The target was Hypoxic response protein 1, a bacterial protein, and the binder was a designed minibinder of 89 residues.

Target sequence: MSVGRICIREVDVIGPDESARVAASRMHARKVGTLIVVDQSMTPVGLVTDRDLTIRVLAEGKDAHRTTVRQIMSAAPSTVQEDTSIEDALAIMRSGTFRRLPVVDEDDQLVGILSLDDILELLAEEFSEIGWLLKQEEPGSLGERWQSGVGPEA

Starting binder sequence: DDDDDDDDKFFKAASRFLYLLSLFKQILSLVSEKIRKKFFKMSKTIYHKLEYYPKNNDDDDDDDDAKRILFILKFELDDIEEEDERLRR

Backbone model:
């Protein structure tokens, strides 16, 4: 099973020189808690989260209009490729307690994002497949969707 | 050839379940206690269904293979549950 099969291709991005205010507005408008920080070549250079905004802007008393995403982002994110195995991606997530990994092509350009939610959806699909194989019982009920612990938290 | 399909279904389901357990073990520390509890509820249901799934009932070699796989699944599920207990402490 590869990352390319389960990653989300519609990814919300921001530039590193955009303001923290713009980051917050984009998160609100897009209903997301994480943006991938990309340079002009669409190469991931960081991750910025609503938690980063709360702690590194609000709690530190910084001006959101003059603070840049670069100043508050988590720089140099670990990335994976579409042909990376899920197992290898999970090892990377565990190594730094990352909930999200940018997915890049051979030129290091962003093509998707892999999140813990995607892994849980994969698990739900596997439960459903097992249910269908054992269909003497309730095959659909074994594939229940997960409800919490995988929200927009970074 | 439904009987052959049923034996294939047992071993296919057990194999997928083993993979599912291995994946969940790798994310156990990343997910909430609520997700871990739901995982164990669903996994114990699957184990029970496999334990009582109608397999071929006339082949001692298949019965031994089924017992071996069920033992491995039980061991892995118990191992994950022990890790969960450590996370809650």
């Amino acid at each position: 099973m590869s990352v390319g099969r389960i990653c989300i291709r519609e990814v919300d991005v921001i530039g590193p020189d955009e303001s923290a205010r713009v980051a917050a507005s984009r998160m609100h408008a897009r209903k997301v808690g994480t943006l991938i920080v990309v340079d002009q070549s669409m190469t991931p250079v960081g991750l910025v989260t609503d938690r980063d905004l709360t702690i590194r802007v609000l709690a530190e008393g910084k001006d959101a209009h003059r603070t840049t995403v670069r100043q508050i982002m988590s720089a140099a994110p670990s990335t994976v490729q579409e042909d990376t195995s899920i197992e290898d991606a999970l090892a990377i997530m565990r190594s730094g307690t990352f909930r999200r990994l940018p997915v890049v092509d051979e030129d290091d350009q962003l093509v998707g994002i892999l999140s813990l939610d995607d892994i849980l959806e994969l698990l739900a699909e596997e439960f459903s497949e097992i249910g269908w194989l054992l269909k003497q019982e309730e095959p659909g009920s074994l594939g229940e969707r997960w409800q919490s612990g995988v929200g927009p938290e970074a | 050839d439904d009987d052959d399909d049923d034996d294939d279904k047992f071993f296919k389901a057990a194999s997928r379940f083993l993979y599912l357990l291995s994946l969940f073990k790798q994310i156990l520390s990343l997910v909430s206690e609520k997700i871990r509890k739901k995982f164990f509820k669903m996994s114990k249901t699957i184990y029970h269904k496999l334990e009582y799934y109608p397999k071929n009932n006339d082949d001692d070699d298949d019965d031994d293979d089924a017992k071996r796989i069920l033992f491995i699944l039980k061991f892995e599920l118990d191992d994950i549950e022990e890790e969960d207990e450590r996370l809650r402490r």

All structures and effects described here were computed with a structure prediction model, not measured, and may not reflect real binding.

## Mutant 1: Phe17Arg

Phe17Arg was tried on the starting design, the first running best; binding to the target dropped sharply, per the model. Phe17 sits on the binder's first helix, where its ring lay against the target's Ile130. With arginine there, the model no longer placed the binder with confidence, so no new contacts can be described. A likely reason is that a charged side chain is a poor partner for nonpolar Ile130. The starting design was kept.

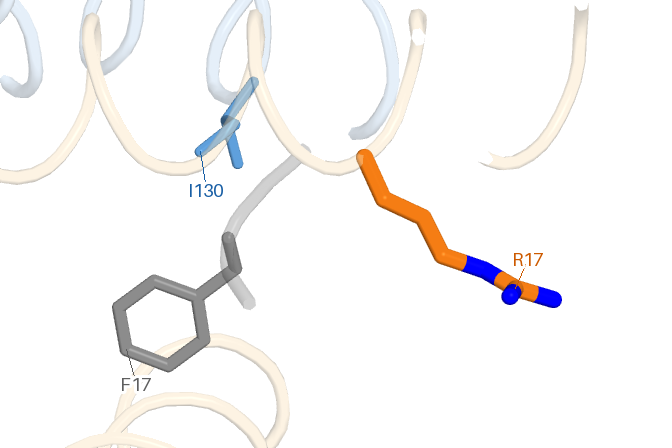
Close-up of Phe17Arg laid onto the earlier design's pose, with the old side chain in gray, the new one in orange and the target's Ile130 in blue. In every panel, a dashed line is a polar contact in that particular model; the description keeps to bonds found in a majority of the models.

## Mutant 2: Phe17Ile

Swapping in Phe17Ile was predicted to leave the binder a weaker binder of the target. The change kept position 17 nonpolar, but Ile17 rested on the target's Phe127 instead of Ile130. Elsewhere, binder Arg16 gained a salt bridge with Glu129, while Ala13 lost Leu133, Ile27 lost Ile119 and Ile35 lost Trp146. The smaller, non-aromatic side chain probably filled this site less well than phenylalanine. The starting design remained the running best.

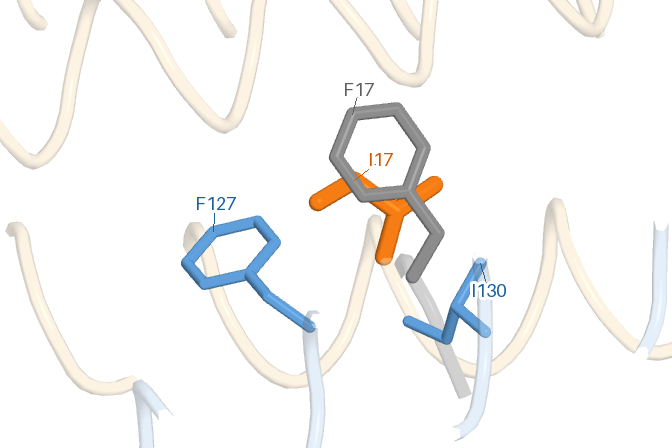
Close-up of Phe17Ile with the target's Phe127 and Ile130.

## Mutant 3: Leu30Asn/Ile35Val

Versus the running best, Leu30Asn/Ile35Val was predicted to bind worse. Leu30, at the end of the first helix, had packed among the target's Met93, Arg94, Thr97 and Leu116, and its backbone had hydrogen-bonded to Arg99. Asn30 kept only slight contact with Arg94, Arg99 and Leu116. On the second helix, Ile35 had rested on Leu120 and Trp146; Val35 just grazed Leu120. Polar asparagine probably suited the largely nonpolar site at position 30 poorly, but the two changes were not separated. Neither was carried forward.

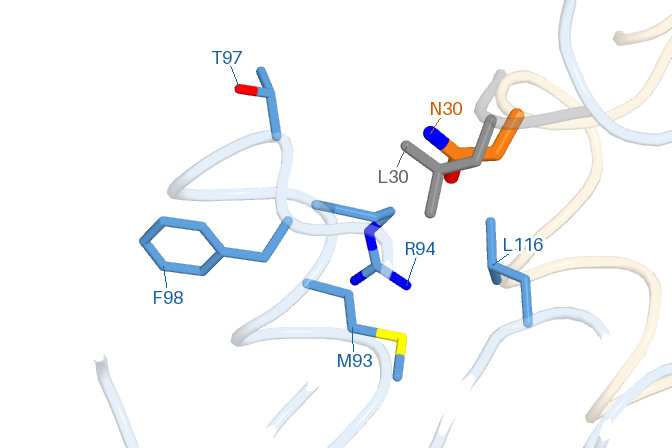
Close-up of Leu30Asn with the target's Met93, Arg94, Thr97, Phe98 and Leu116.

## Mutant 4: Ile35Phe/Met42Pro

Binding to the target under Ile35Phe/Met42Pro was severely impaired, according to the model. Both positions lie on the binder's second helix. Ile35 had contacted the target's Leu120 and Trp146, and Met42 had contacted Phe127 and Trp146. The double mutant had no reliably predicted pose, so its contacts cannot be compared. Proline tends to disrupt helices, which may account for the loss, although the pair leaves each share unknown. The starting design was retained.

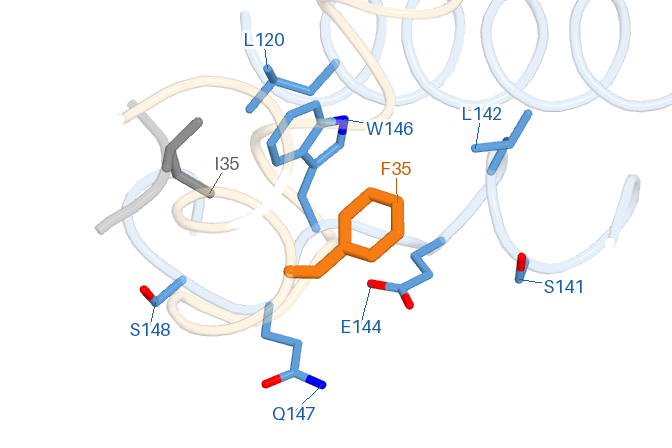
Close-up of Ile35Phe laid onto the earlier design's pose, with the target's Leu120, Ser141, Leu142, Glu144, Trp146, Gln147 and Ser148.

## Mutant 5: Ile27Ala

Introduced into this binder, Ile27Ala was a predicted improvement for binding. Ile27, on the first helix, had packed against the target's Leu90, Leu116 and Ile119; Ala27 made only light contact with Leu90 and Leu116. The binder also shifted on the target. Arg16 gained a salt bridge with Glu129, Phe17 met Phe127 and Tyr19 reached Met1. Lys9 moved away from the like-charged Lys135, while Lys12 and Ala13 lost Leu133. The smaller side chain may have allowed a better overall fit, but the contacts do not settle the matter. Ile27Ala was carried forward as the new running best.

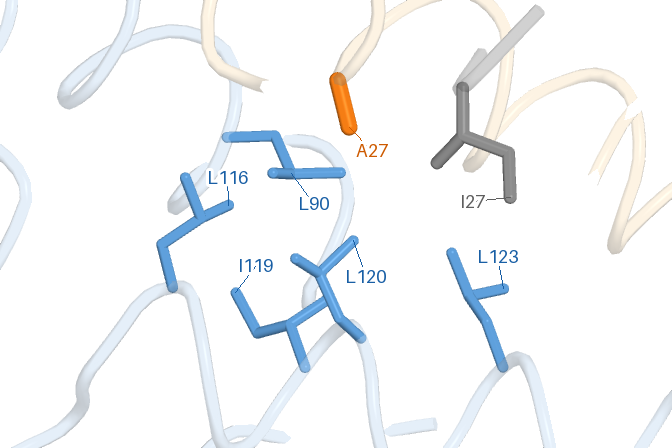
Close-up of Ile27Ala with the target's Leu90, Leu116, Ile119, Leu120 and Leu123.

## Mutant 6: Lys9Tyr

The predicted grip of the Lys9Tyr variant on the target loosened. Near the start of the first helix, Lys9 had rested on the target's Leu133; Tyr9 covered both Leu133 and Lys135. The pose shifted as well: Arg16 packed against Glu129, but Tyr19 lost Met1 and Leu20 lost Leu123. The added contact at position 9 may not have made up for those distant losses. The Ile27Ala design stayed the running best.

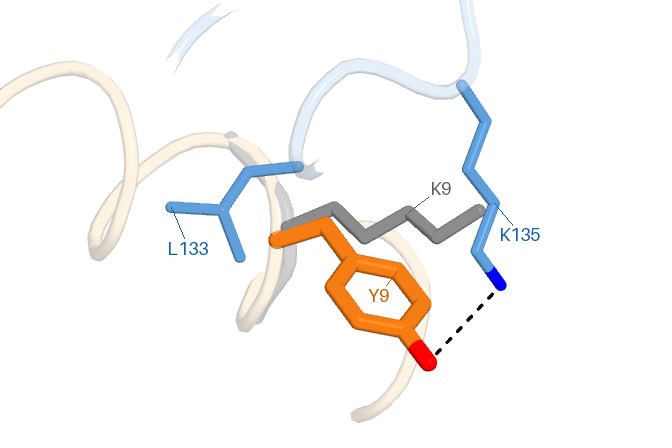
Close-up of Lys9Tyr, the old binder laid onto the new pose, with the target's Leu133 and Lys135.

## Mutant 7: Leu23Ile

Leu23Ile was tried; binding to the target held steady, per the model. Leu23, on the first helix, packed against the target's Ile86 and the nonpolar part of Glu87. Ile23 kept both contacts and added Leu123. Leucine and isoleucine are both nonpolar and of equal size, which probably explains the small effect. The change was not carried forward.

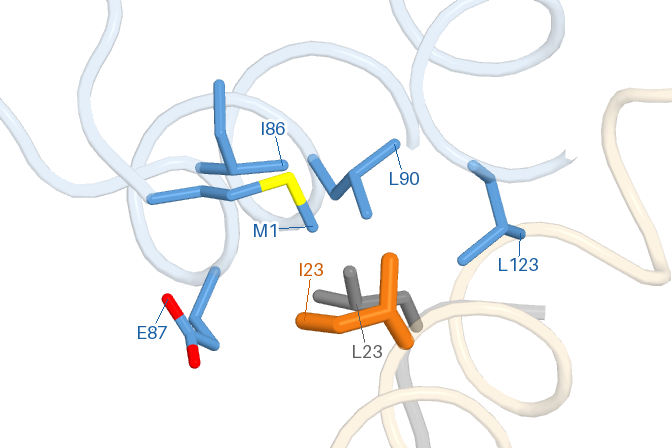
Close-up of Leu23Ile with the target's Met1, Ile86, Glu87, Leu90 and Leu123.

## Mutant 8: Asp5Glu

Swapping in Asp5Glu was predicted to leave the binder an equally good binder of the target. Position 5, at the beginning of the first helix, had no lasting contact with the target before or after the change. The swap also preserved the negative charge, so little effect would be expected. The running best was unchanged.

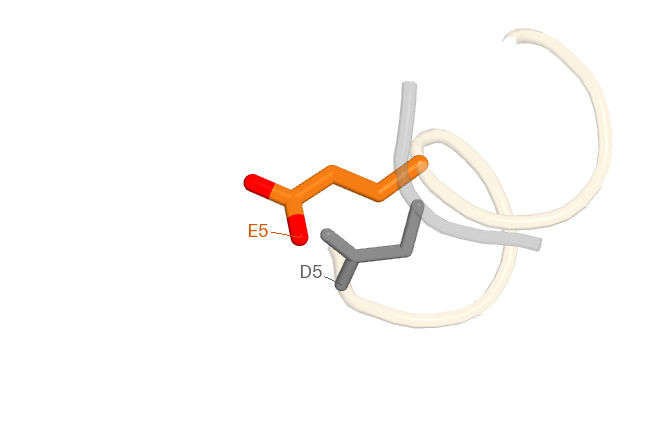
Close-up of Asp5Glu, the old binder laid onto the new pose, with no target residue close enough to be drawn.

## Mutant 9: Arg16Tyr/Ile35Phe

Versus the running best, Arg16Tyr/Ile35Phe was predicted to bind worse. Arg16, on the first helix, had formed salt bridges with the target's Glu126 and Glu129 while resting on Ile130. Tyr16 kept contact with Ile130 and hydrogen-bonded to Glu126, but it carried no positive charge. On the second helix, Ile35 had only skimmed Leu120, whereas Phe35 packed against it. Losing the salt bridges is a plausible cause, though the paired change at position 35 prevents a firm assignment. Neither change was kept.

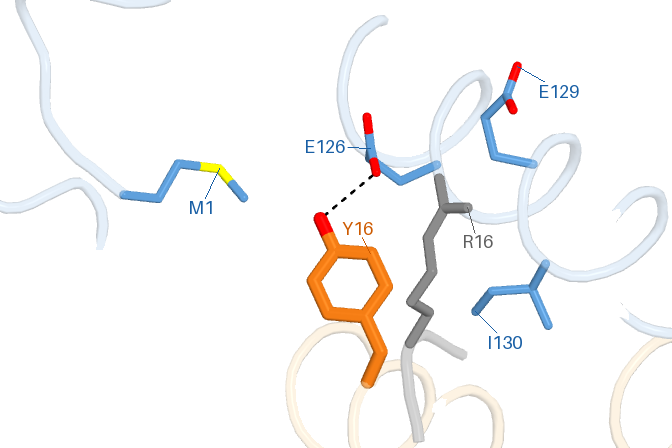
Close-up of Arg16Tyr with the target's Met1, Glu126, Glu129 and Ile130.

## Mutant 10: Ile35Leu/Ile46Asn

Binding to the target under Ile35Leu/Ile46Asn was predicted to be severely impaired. Both residues belong to the second helix. Ile35 made slight contact with the target's Leu120, while Ile46 packed against Phe127 and Ile130. The model gave no dependable placement for the double mutant, so the new contacts are unknown. Polar asparagine facing two nonpolar target residues may have been the main problem, but the pair was not split. The Ile27Ala design remained the running best.

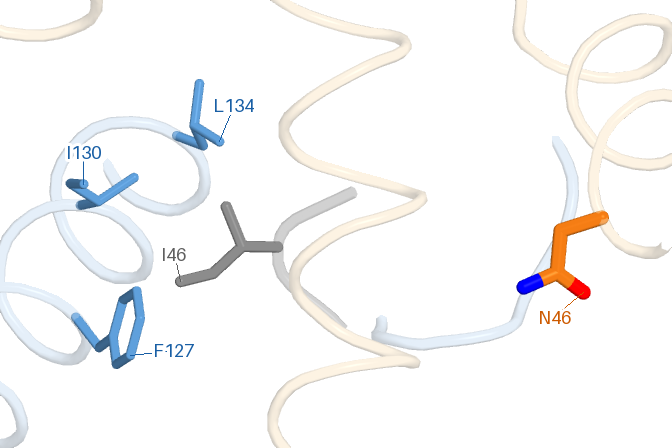
Close-up of Ile46Asn laid onto the earlier design's pose, with the target's Phe127, Ile130 and Leu134.

## Mutant 11: Lys9Arg/Pro54Leu

Introduced into this binder, Lys9Arg/Pro54Leu was a predicted setback for binding. Lys9 had rested on the target's Leu133; Arg9 instead formed a salt bridge with Glu137. Position 54, in a loop, had no lasting target contact with either residue. The pose shifted, bringing Phe17 and Leu20 against Ile130 but costing Lys49 its contact with Leu134. These contacts do not explain the weaker prediction, and the two changes were not tested apart. Neither was carried forward.

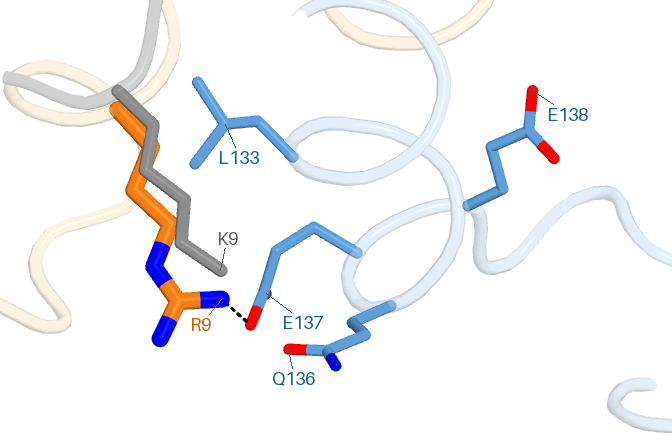
Close-up of Lys9Arg with the target's Leu133, Gln136, Glu137 and Glu138.

## Mutant 12: Phe11Leu/Ala13Leu

The predicted grip of the Phe11Leu/Ala13Leu variant on the target tightened. Both positions are on the first helix. Position 11 had no lasting target contact before or after, while Ala13 had packed against the target's Leu134 and Leu13 covered both Leu133 and Leu134. On the second helix, Ile46 lost its contact with Ile130. The larger nonpolar side chain at position 13 probably helped, although the contribution of Phe11Leu was not isolated. Both changes joined Ile27Ala in the new running best.

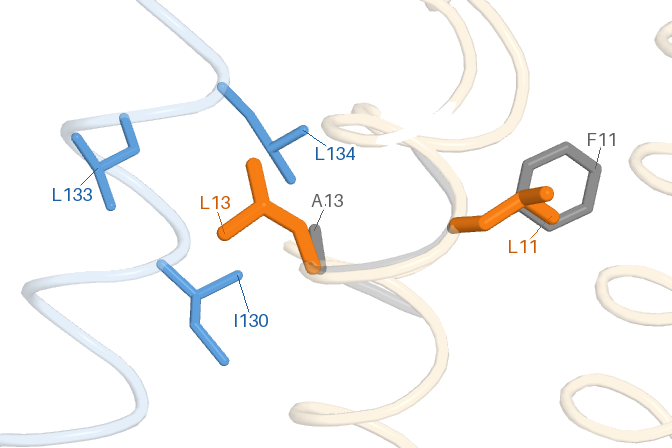
Close-up of Ala13Leu and Phe11Leu with the target's Ile130, Leu133 and Leu134.

## Mutant 13: Phe24Met

Phe24Met was tried; binding to the target held steady, per the model. Phe24, on the first helix, had only brushed the target's Leu123, whereas Met24 packed against Phe127. Lys9 also gained a hydrogen bond to the backbone of Leu133, and Gln26 a contact with Arg94. Both residues at position 24 are nonpolar, which may be why the swap was tolerated; the extra contacts brought no clear predicted gain. The running best did not change.

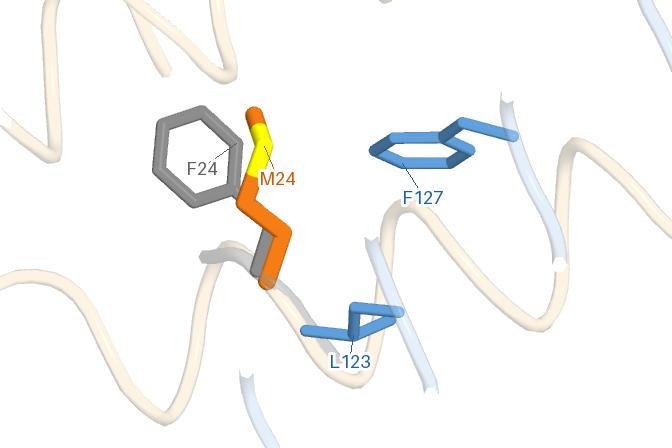
Close-up of Phe24Met with the target's Leu123 and Phe127.

## Mutant 14: Leu13His

Swapping in Leu13His was predicted to leave the binder a far weaker binder of the target. Leu13 had packed against the target's Leu133 and Leu134. His13 left both, forming a hydrogen bond to Glu126 and resting on Glu129. The binder shifted: Lys9 lost its salt bridge with Glu137 and Arg16 its salt bridge with Glu129, while Lys9 gained Leu133 and Phe10 gained Leu134. A more polar side chain probably could not replace leucine's nonpolar contacts. Leu13 was retained.

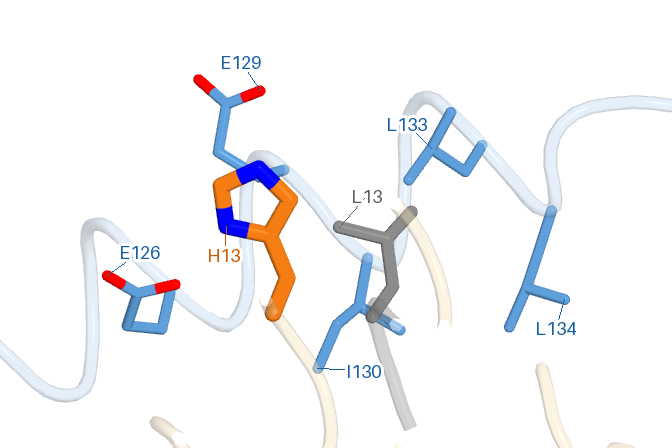
Close-up of Leu13His with the target's Glu126, Glu129, Ile130, Leu133 and Leu134.

## Mutant 15: Lys9Tyr

Versus the running best, which now carried Phe11Leu, Ala13Leu and Ile27Ala, Lys9Tyr was predicted to bind equally well. In this background Lys9 formed a salt bridge with the target's Glu137; Tyr9 made only faint contact with Leu133 and Glu137. Binder Asp6 also moved away from the like-charged Glu137. Relief of that repulsion may have offset the lost salt bridge. Lys9 was kept.

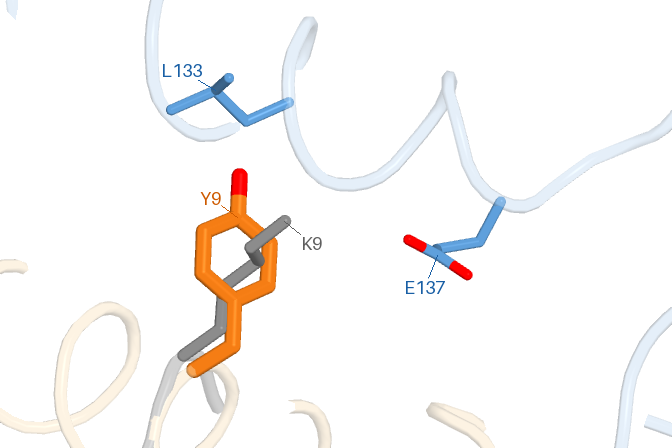
Close-up of Lys9Tyr with the target's Leu133 and Glu137.

## Final design

The overall best was the starting design with Phe11Leu, Ala13Leu and Ile27Ala, predicted to bind better than the start.

Final binder sequence: DDDDDDDDKFLKLASRFLYLLSLFKQALSLVSEKIRKKFFKMSKTIYHKLEYYPKNNDDDDDDDDAKRILFILKFELDDIEEEDERLRR

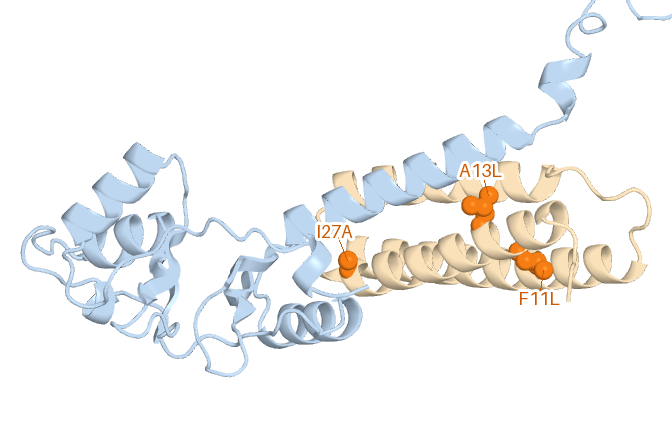
The whole final complex, with the target in pale blue, the binder in pale orange and the side chains that differ from the start as orange spheres.

## What this target favors

The predictions favor a nonpolar face on the binder's first helix. Position 17 favored phenylalanine over isoleucine and, by a wide margin, over arginine. Position 13 favored leucine over histidine, against the target's Leu133 and Leu134; its advantage over alanine was seen only alongside Phe11Leu. Leucine or isoleucine served at position 23, and phenylalanine or methionine at position 24. Bulk was not always useful: alanine was favored over isoleucine at position 27.

Leu30 appears to need a nonpolar side chain, and Ile46 on the second helix likewise, but asparagine was tested at each only within a pair. Proline at position 42 is best avoided for the same qualified reason. Arg16 suits the acidic pair Glu126 and Glu129, so a positive charge is the safer choice there, although its replacement was also paired. Position 9 depended on background: tyrosine was unfavorable in one design and neutral in a later one. Position 5, away from the interface, tolerated a swap that kept its charge.